# Editing a minibinder against a DUF4440 domain-containing protein

The target was a DUF4440 domain-containing protein from unclassified Acidobacteriota.

Target sequence: MLSPDDYVQRSAPLIEKNGFFEREISRRTEQFGNIAHIFSTYESRHAKDDAQPFQRGINSIQLMNDGKRWWIVTIFWQGEDDKNPLPSRYLSGKN

Starting binder sequence: VQMLYFSADNGKWYFIDADGKETELDDDNIVIYRDPDDDNYYILELYDADGNLLAKKRIPAII

Structure prediction before any mutation:
């Protein structure tokens, strides 16, 4: 399992050069004790200041706390398309 | 649908792309760091064995 808190000290500059910037625009969290899951709505831009994203979607993130820290068990995501428009409840608000 | 998951059976991460292609990842293929623009988020980058970027995600650092 991967814990972001254990791996914080990686090089930061590489993300700025790849022409891919993800922004969370909405988050819905369900948590009970040591388990949680998140629907995190994302927008992706080629440049941070682009007026329009080139894609949007939802990240589904499943997490577990082992008593010491939260671990990501799984992340999967799907982009918005004509058959799957983003529901309005996932376009704004964080938890 | 794209997916990153951990297999407890072998201790490895797997990436599944939008076409359903599975790639086994070792530790050198997974890069994670705090977003320099907002430390409430981590940046996750996945690379194949040739160094090509497979996926880049921005995930919450705090529940």
């Amino acid at each position: 399992m991967l814990s972001p808190d254990d791996y914080v000290q990686r090089s930061a500059p590489l993300i700025e050069k790849n022409g891919f910037f993800e922004r969370e625009i909405s988050r819905r969290t369900e948590q009970f004790g040591n388990i949680a899951h998140i629907f995190s709505t994302y927008e992706s831009r080629h440049a941070k200041d682009d007026a329009q994203p080139f894609q949007r979607g939802i990240n589904s993130i499943q997490l577990m706390n082992d008593g010491k820290r939260w671990w990501i068990v799984t992340i999967f995501w799907q982009g918005e398309d004509d058959k799957n428009p983003l529901p309005s409840r996932y376009l704004s608000g964080k938890n | 649908v794209q997916m990153l998951y951990f297999s407890a059976d072998n201790g490895k991460w797997y990436f599944i792309d939008a076409d359903g292609k599975e790639t086994e990842l070792d530790d050198d293929n997974i890069v994670i760091y705090r977003d320099p623009d907002d430390d409430n988020y981590y940046i996750l980058e996945l690379y194949d064995a040739d160094g090509n970027l497979l996926a880049k995600k921005r995930i919450p650092a705090i529940i």

All structures and binding outcomes described here were computed, and none was measured.

## Step 1: Y42E

Binder Y42, on strand 5, lay against target P4 and V8 and hydrogen-bonded to target D5. Following Y42E, the target was predicted to be bound about as well as by the starting design, which remained the current lead.

The glutamate found no lasting partner, and the binder shifted. Binder F6, I32 and E45 gave up contacts, while binder L53 reached target I15 and binder I62 reached target I72. These new contacts may have made up for the losses.

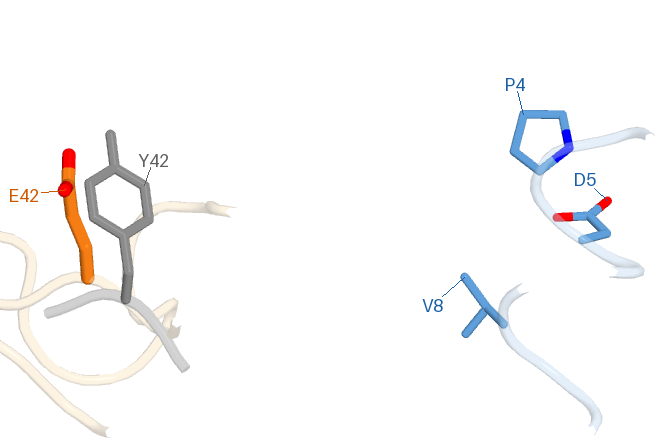
Y42E beside target P4, D5 and V8, with the old side chain in gray, the new one in orange and target residues in blue. In every panel, a dashed line is a polar contact in that particular model; the text counts only contacts that most of the models share.

## Step 2: I43M/I62L/I63N

Binder I43, on strand 5, had no consistent contact with the target. In the binder's tail, the backbone of I62 hydrogen-bonded to target R27, and I63 rested on target L63 and W70. Predicted affinity after I43M/I62L/I63N stood roughly level with that of the current lead, and the edits were dropped.

M43 also went without a partner. N63 only grazed target W70, but L62 now covered target I38, L63 and W70. One nonpolar residue seemed to have taken over from its neighbor on this hydrophobic patch.

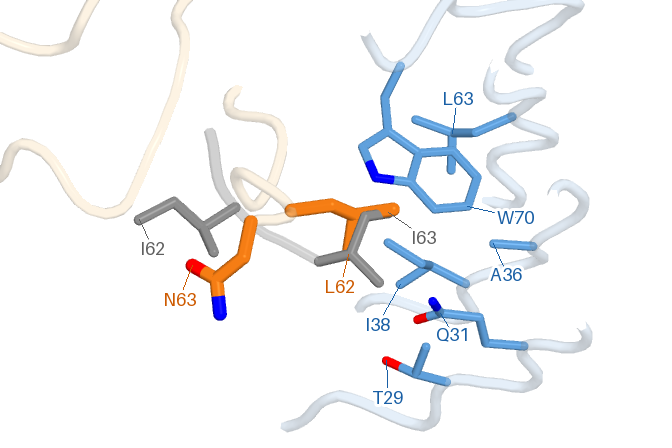
I62L and I63N with target T29, Q31, A36, I38, L63 and W70.

## Step 3: R58Q

Binder R58, on strand 6, leaned on target E22 and hydrogen-bonded to it through its own backbone. With R58Q, the modelled binder appeared to bind the target more tightly, and this design became the current lead.

Q58 kept both interactions, added packing against target R23 and formed a hydrogen bond to the backbone of target E24. The arginine had made no salt bridge despite the acidic residues nearby. A shorter, neutral amide probably suited the spot because it could reach the target's backbone without bringing a positive charge up to R23.

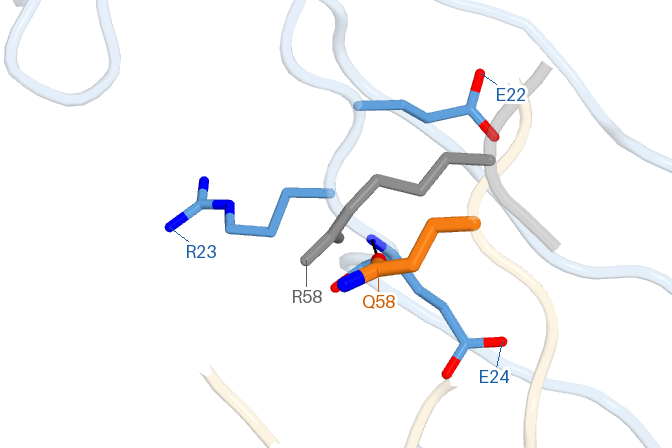
R58Q alongside target E22, R23 and E24.

## Step 4: Q2E/M3Q/K56A

On binder strand 1, Q2 paired backbone to backbone with target W77 and packed against it, while M3 lay on target F76. On strand 6, binder K56 touched target F20 and hydrogen-bonded to its backbone. Q2E/M3Q/K56A, compared with the current lead, was predicted to roughly preserve affinity, and was not carried forward.

E2 kept its contacts and added a hydrogen bond to target W77. Q3 stayed on target F76 and hydrogen-bonded to target T74. A56 touched target I15 and F20 but lacked the lysine's hydrogen bond. Binder L4 lost its packing on target I75, and binder I62 its bond to target R27. Gains and losses may have cancelled, although the individual effects could not be separated.

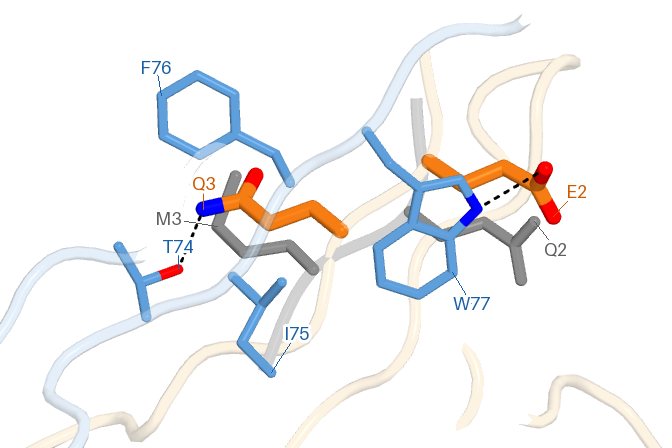
Q2E and M3Q next to target T74, I75, F76 and W77.

## Step 5: N52A

Binder N52 sat in a loop and made no regular contact with the target. Following N52A, the target was expected to be bound about as well as before, so the current lead stood.

The alanine made no contact either, which probably explained why removing the amide mattered so little.

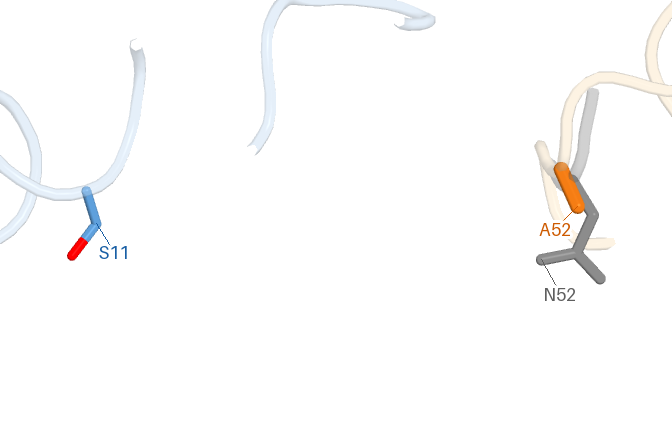
N52A, with target S11 nearby.

## Step 6: I63P

Binder I63, the last residue of the chain, covered target I38, L63 and W70. Computed affinity after I63P was about level with that of the current lead, and the isoleucine was retained.

The proline only brushed target W70, and binder I62 lost its backbone bond to target R27. Meanwhile, binder Y41 gained a hydrogen bond to R27, and binder K57 and I59 settled against target I75. These contacts may have compensated for the looser tail.

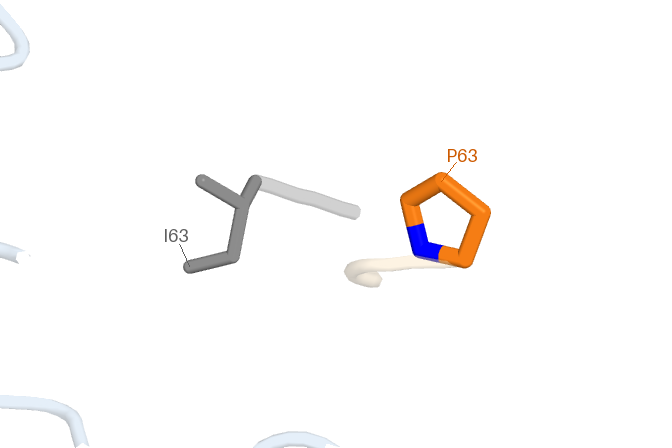
I63P, with the old binder overlaid on the new pose and no target residue near enough to draw.

## Step 7: V31I

Binder V31, on strand 4, had no stable partner on the target. With V31I, the binder appeared in the prediction to bind about as tightly, and the edit was set aside.

The slightly longer side chain reached target R10. This contact lay outside the main site and was presumably too marginal to matter.

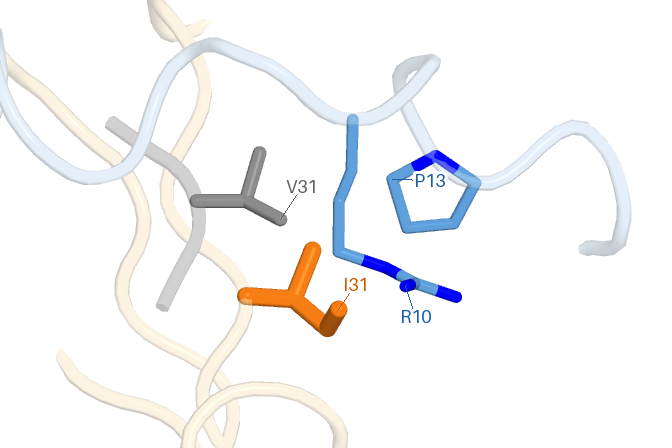
V31I near target R10 and P13.

## Step 8: V1M

Binder V1, just ahead of strand 1, touched target F76 and Q78. V1M was predicted to leave affinity close to that of the current lead, which stayed in place.

The methionine kept the contact with F76 but not with Q78, and binder L4 lost a backbone hydrogen bond to target T74. Either nonpolar side chain seemed adequate beside the aromatic ring, with no evident benefit from extra length.

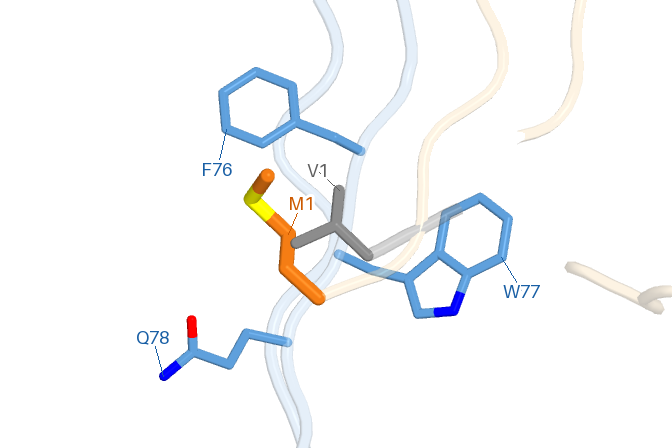
V1M with target F76, W77 and Q78.

## Step 9: I62K

Binder I62 engaged the target only through its backbone hydrogen bond to R27. Following I62K, the target was predicted to be bound about as well as by the current lead, and the edit was not kept.

K62 made the same bond, which probably explained the tolerance for such a different side chain. Elsewhere, binder Y47 touched target P13, and binder E45 came close to the like-charged target E16.

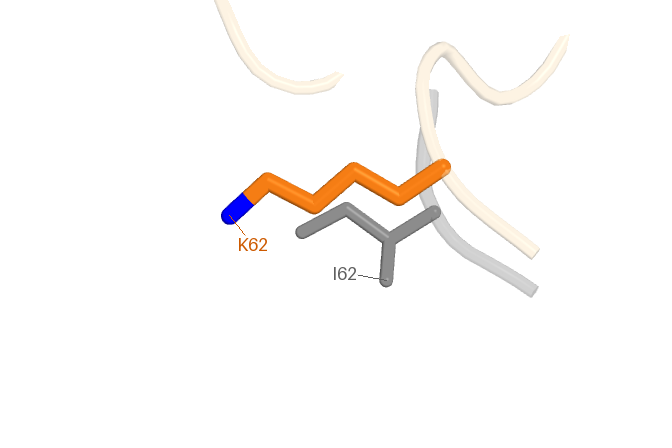
I62K, with no target residue within drawing range.

## Step 10: D19N/N29Q/K56I

Binder D19 and N29 were loop residues with no persistent target contacts. Binder K56 still rested on target F20 and hydrogen-bonded to its backbone. Predicted affinity after D19N/N29Q/K56I stood above that of the current lead, and all three edits were carried forward.

N19 and Q29 remained without partners, while I56 kept the packing on F20 and gave up the hydrogen bond. Along strand 1, binder M3 and Y5 now packed on target T74, and binder F6 paired its backbone with target V73, although binder L4 lost its backbone bond to T74. Isoleucine favors strands and suits an aromatic neighbor, and the rearranged strand 1 contacts may have helped, but no single edit could be credited.

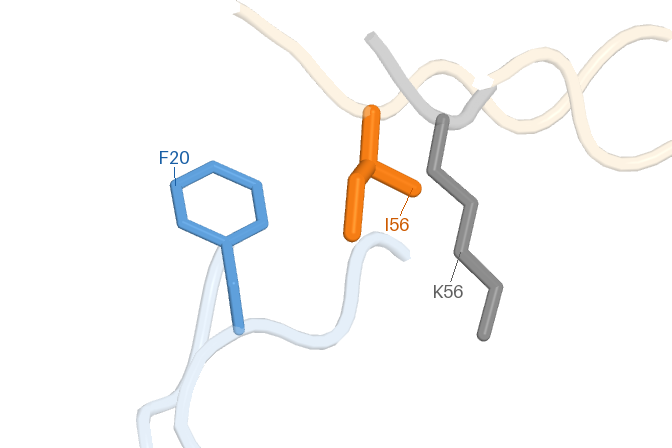
K56I against target F20.

## Step 11: K57L

Binder K57, on strand 6, packed against target E22, I75 and W77. It also formed a salt bridge with E22 and a hydrogen bond to target N59. With K57L, the modelled binder appeared to bind less tightly, so the lysine stayed.

Leucine kept only the contact with W77, and binder I59 came away from target I75. The site seemed to need both parts of a lysine: a long hydrocarbon stem for the nonpolar residues and a charged tip for the polar ones.

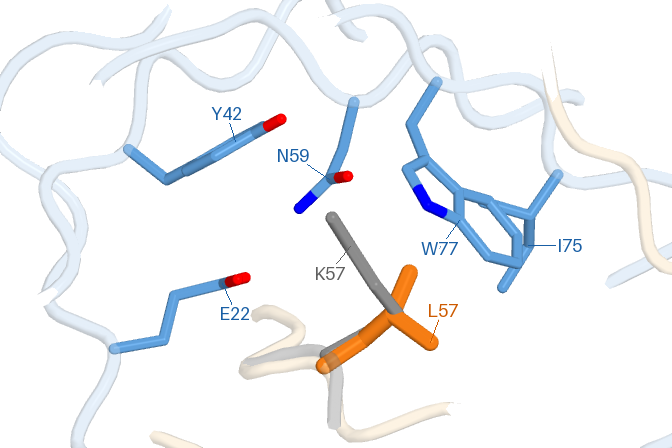
K57L among target E22, Y42, N59, I75 and W77.

## Step 12: M3R

Binder M3 lay across target T74 and F76. M3R, compared with the current lead, was predicted to reduce affinity and was discarded.

The arginine still touched F76 but replaced the packing on T74 with a hydrogen bond. Binder L4 and Y42 also gained hydrogen bonds, to target T74 and D5. Glutamine had made the same contacts as arginine in step 4, alongside other edits and without a clear penalty. The cost may therefore have come from arginine's charge or bulk, more than from polarity as such.

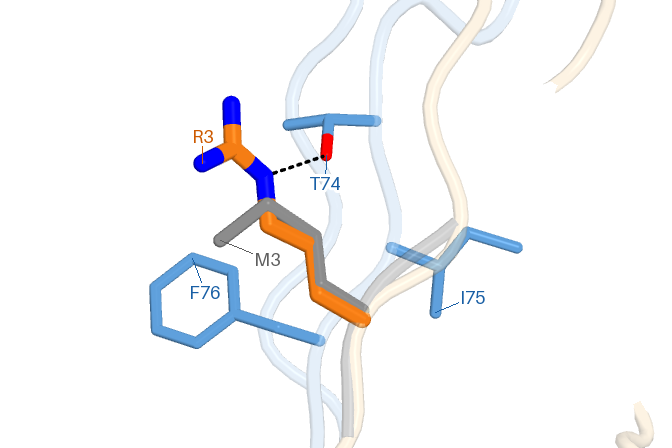
M3R beside target T74, I75 and F76.

## Step 13: I63P

This edit was now made on the lead from step 10, where binder I63 again covered target I38, L63 and W70. Following I63P, the target was expected to be bound about as well as by the current lead, which was unchanged.

This time the proline sat on target A36, L63 and W70. Binder W13 also reached target L2, and binder I56 reached target I15. Predicted affinity had now held whether proline covered the patch or hardly met it, suggesting that this side chain was not critical.

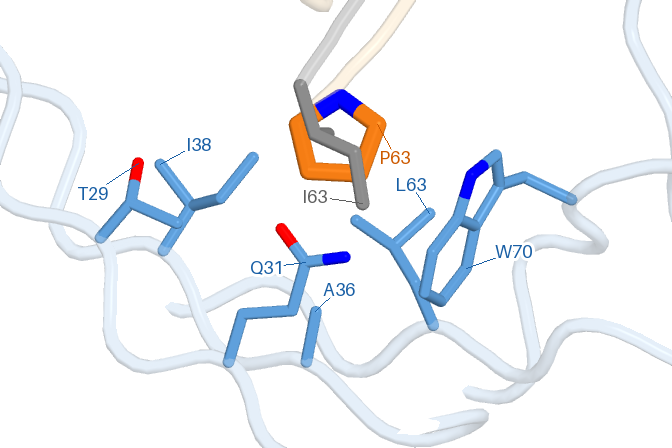
I63P with target T29, Q31, A36, I38, L63 and W70.

## Step 14: I56F

Binder I56 touched only target F20. Computed affinity after I56F fell below that of the current lead, and the isoleucine was kept.

The phenylalanine spread over target I15, F20, F21 and E22, so the contacts alone did not explain the decline. Lysine, alanine and isoleucine had all been accommodated here, and a broad, rigid ring may have fitted awkwardly between the two proteins.

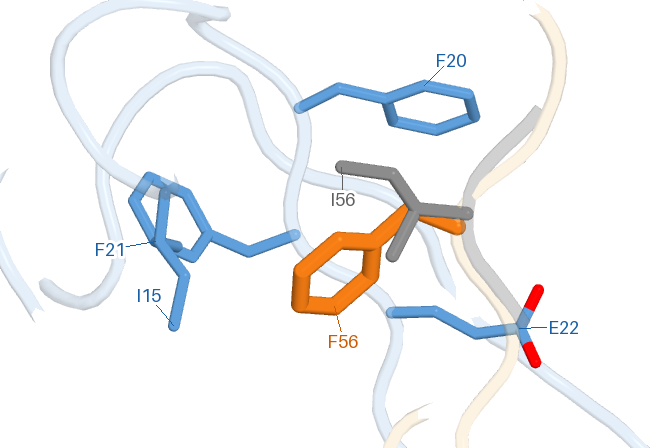
I56F with target I15, F20, F21 and E22.

## Step 15: K57A

Binder K57 still held its salt bridge to target E22, its hydrogen bond to target N59 and its packing on target E22, I75 and W77. With K57A, the binder appeared in the prediction to bind less tightly, and the current lead was retained.

Alanine touched only E22, and the binder moved. Binder D37 lost its salt bridge to target K48, binder A55 left target W77, and binder I56 traded packing on target F20 for backbone pairing. New hydrogen bonds from binder Q2 and Y42 apparently did not compensate. Like leucine, alanine lacked both the reach and the charge that seemed to make lysine an anchor.

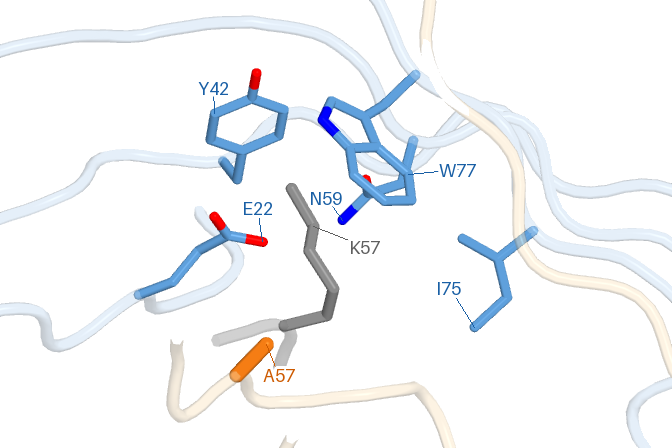
K57A among target E22, Y42, N59, I75 and W77.

## Step 16: F6L

Binder F6, on strand 1, packed on target M1 and paired its backbone with target V73. F6L, compared with the current lead, was predicted to enhance affinity, and the edited design took over as lead.

L6 kept the backbone pairing and let go of target M1. The binder shifted, bringing its L53 against target K17. The smaller side chain may have allowed a better overall fit, since the leucine itself added no contact.

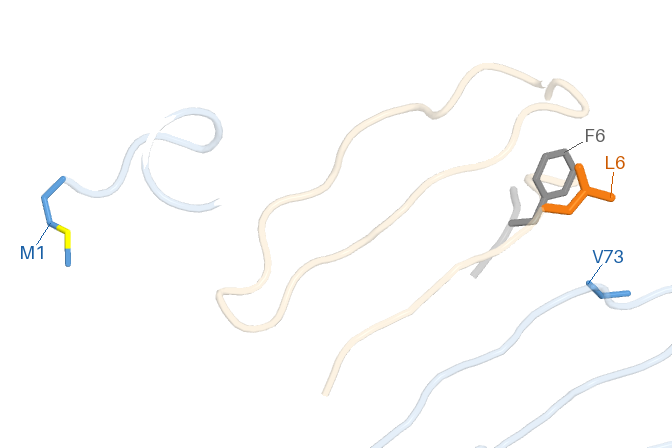
F6L with target M1 and V73.

## Step 17: D48Y

Binder D48, on strand 5, had no sustained contact with the target. Following D48Y, the target was predicted to be bound worse than by the current lead, so the aspartate remained.

The tyrosine did not engage the target either. Binder W13 and I30 picked up contacts at the target's N-terminus, while binder L53 left target K17 and binder I63 left target I38. The effect was probably indirect, and these changes did not establish its cause.

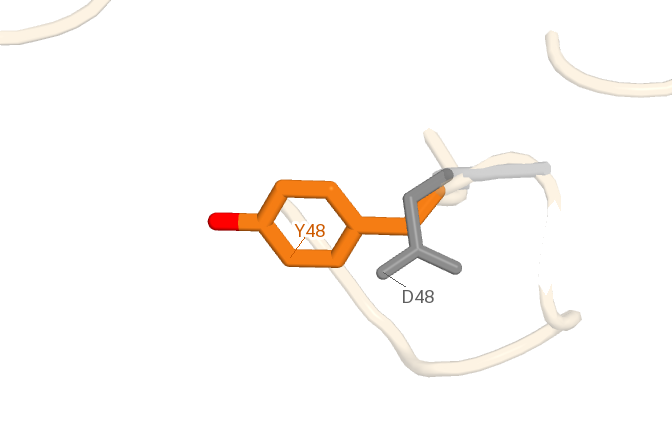
D48Y, with the old binder superposed on the new pose and no target residue close enough to show.

## The final design

The best design came from step 16 and carried F6L/D19N/N29Q/K56I/R58Q. It was predicted to bind far better than the starting design, and its interface was modelled with confidence.

Final binder sequence: VQMLYLSADNGKWYFIDANGKETELDDDQIVIYRDPDDDNYYILELYDADGNLLAIKQIPAII

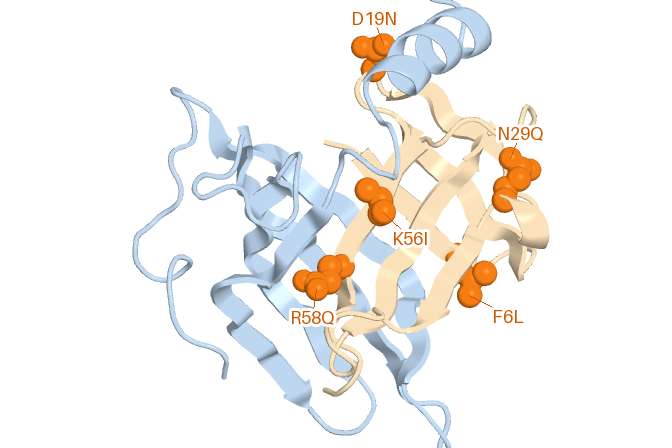
The final complex, with the target in pale blue, the binder in pale orange and side chains that differ from the start as orange spheres.

## What this target wants from a binder

The predictions favored a binder that engaged the target along two strands. Binder strand 1 paired the backbones of Q2, L4 and L6 with target W77, I75 and V73, while binder V1, M3 and Y5 covered target T74, F76 and Q78. Here the predictions preferred methionine to arginine at position 3, and leucine to phenylalanine at position 6.

On binder strand 6, they favored lysine at 57, lying over target I75 and W77 and reaching target E22 and N59. They also favored a neutral amide at 58, able to hydrogen-bond to the backbone of target E24. At 56, isoleucine against target F20 did better than phenylalanine. Binder A55 and I59 added nonpolar packing, and salt bridges from binder D37 and E45 to target K48 and K17 flanked the site, although none of these four positions was varied.

Binder positions 1, 31, 42, 52, 62 and 63 tolerated the substitutions tried, without predicted gain. The predictions argued against removing the lysine at 57, placing arginine at 3, or introducing phenylalanine at 56 or tyrosine at 48. They also suggested that added contacts were no guarantee of tighter binding, and that a side chain's fit to its surroundings mattered more.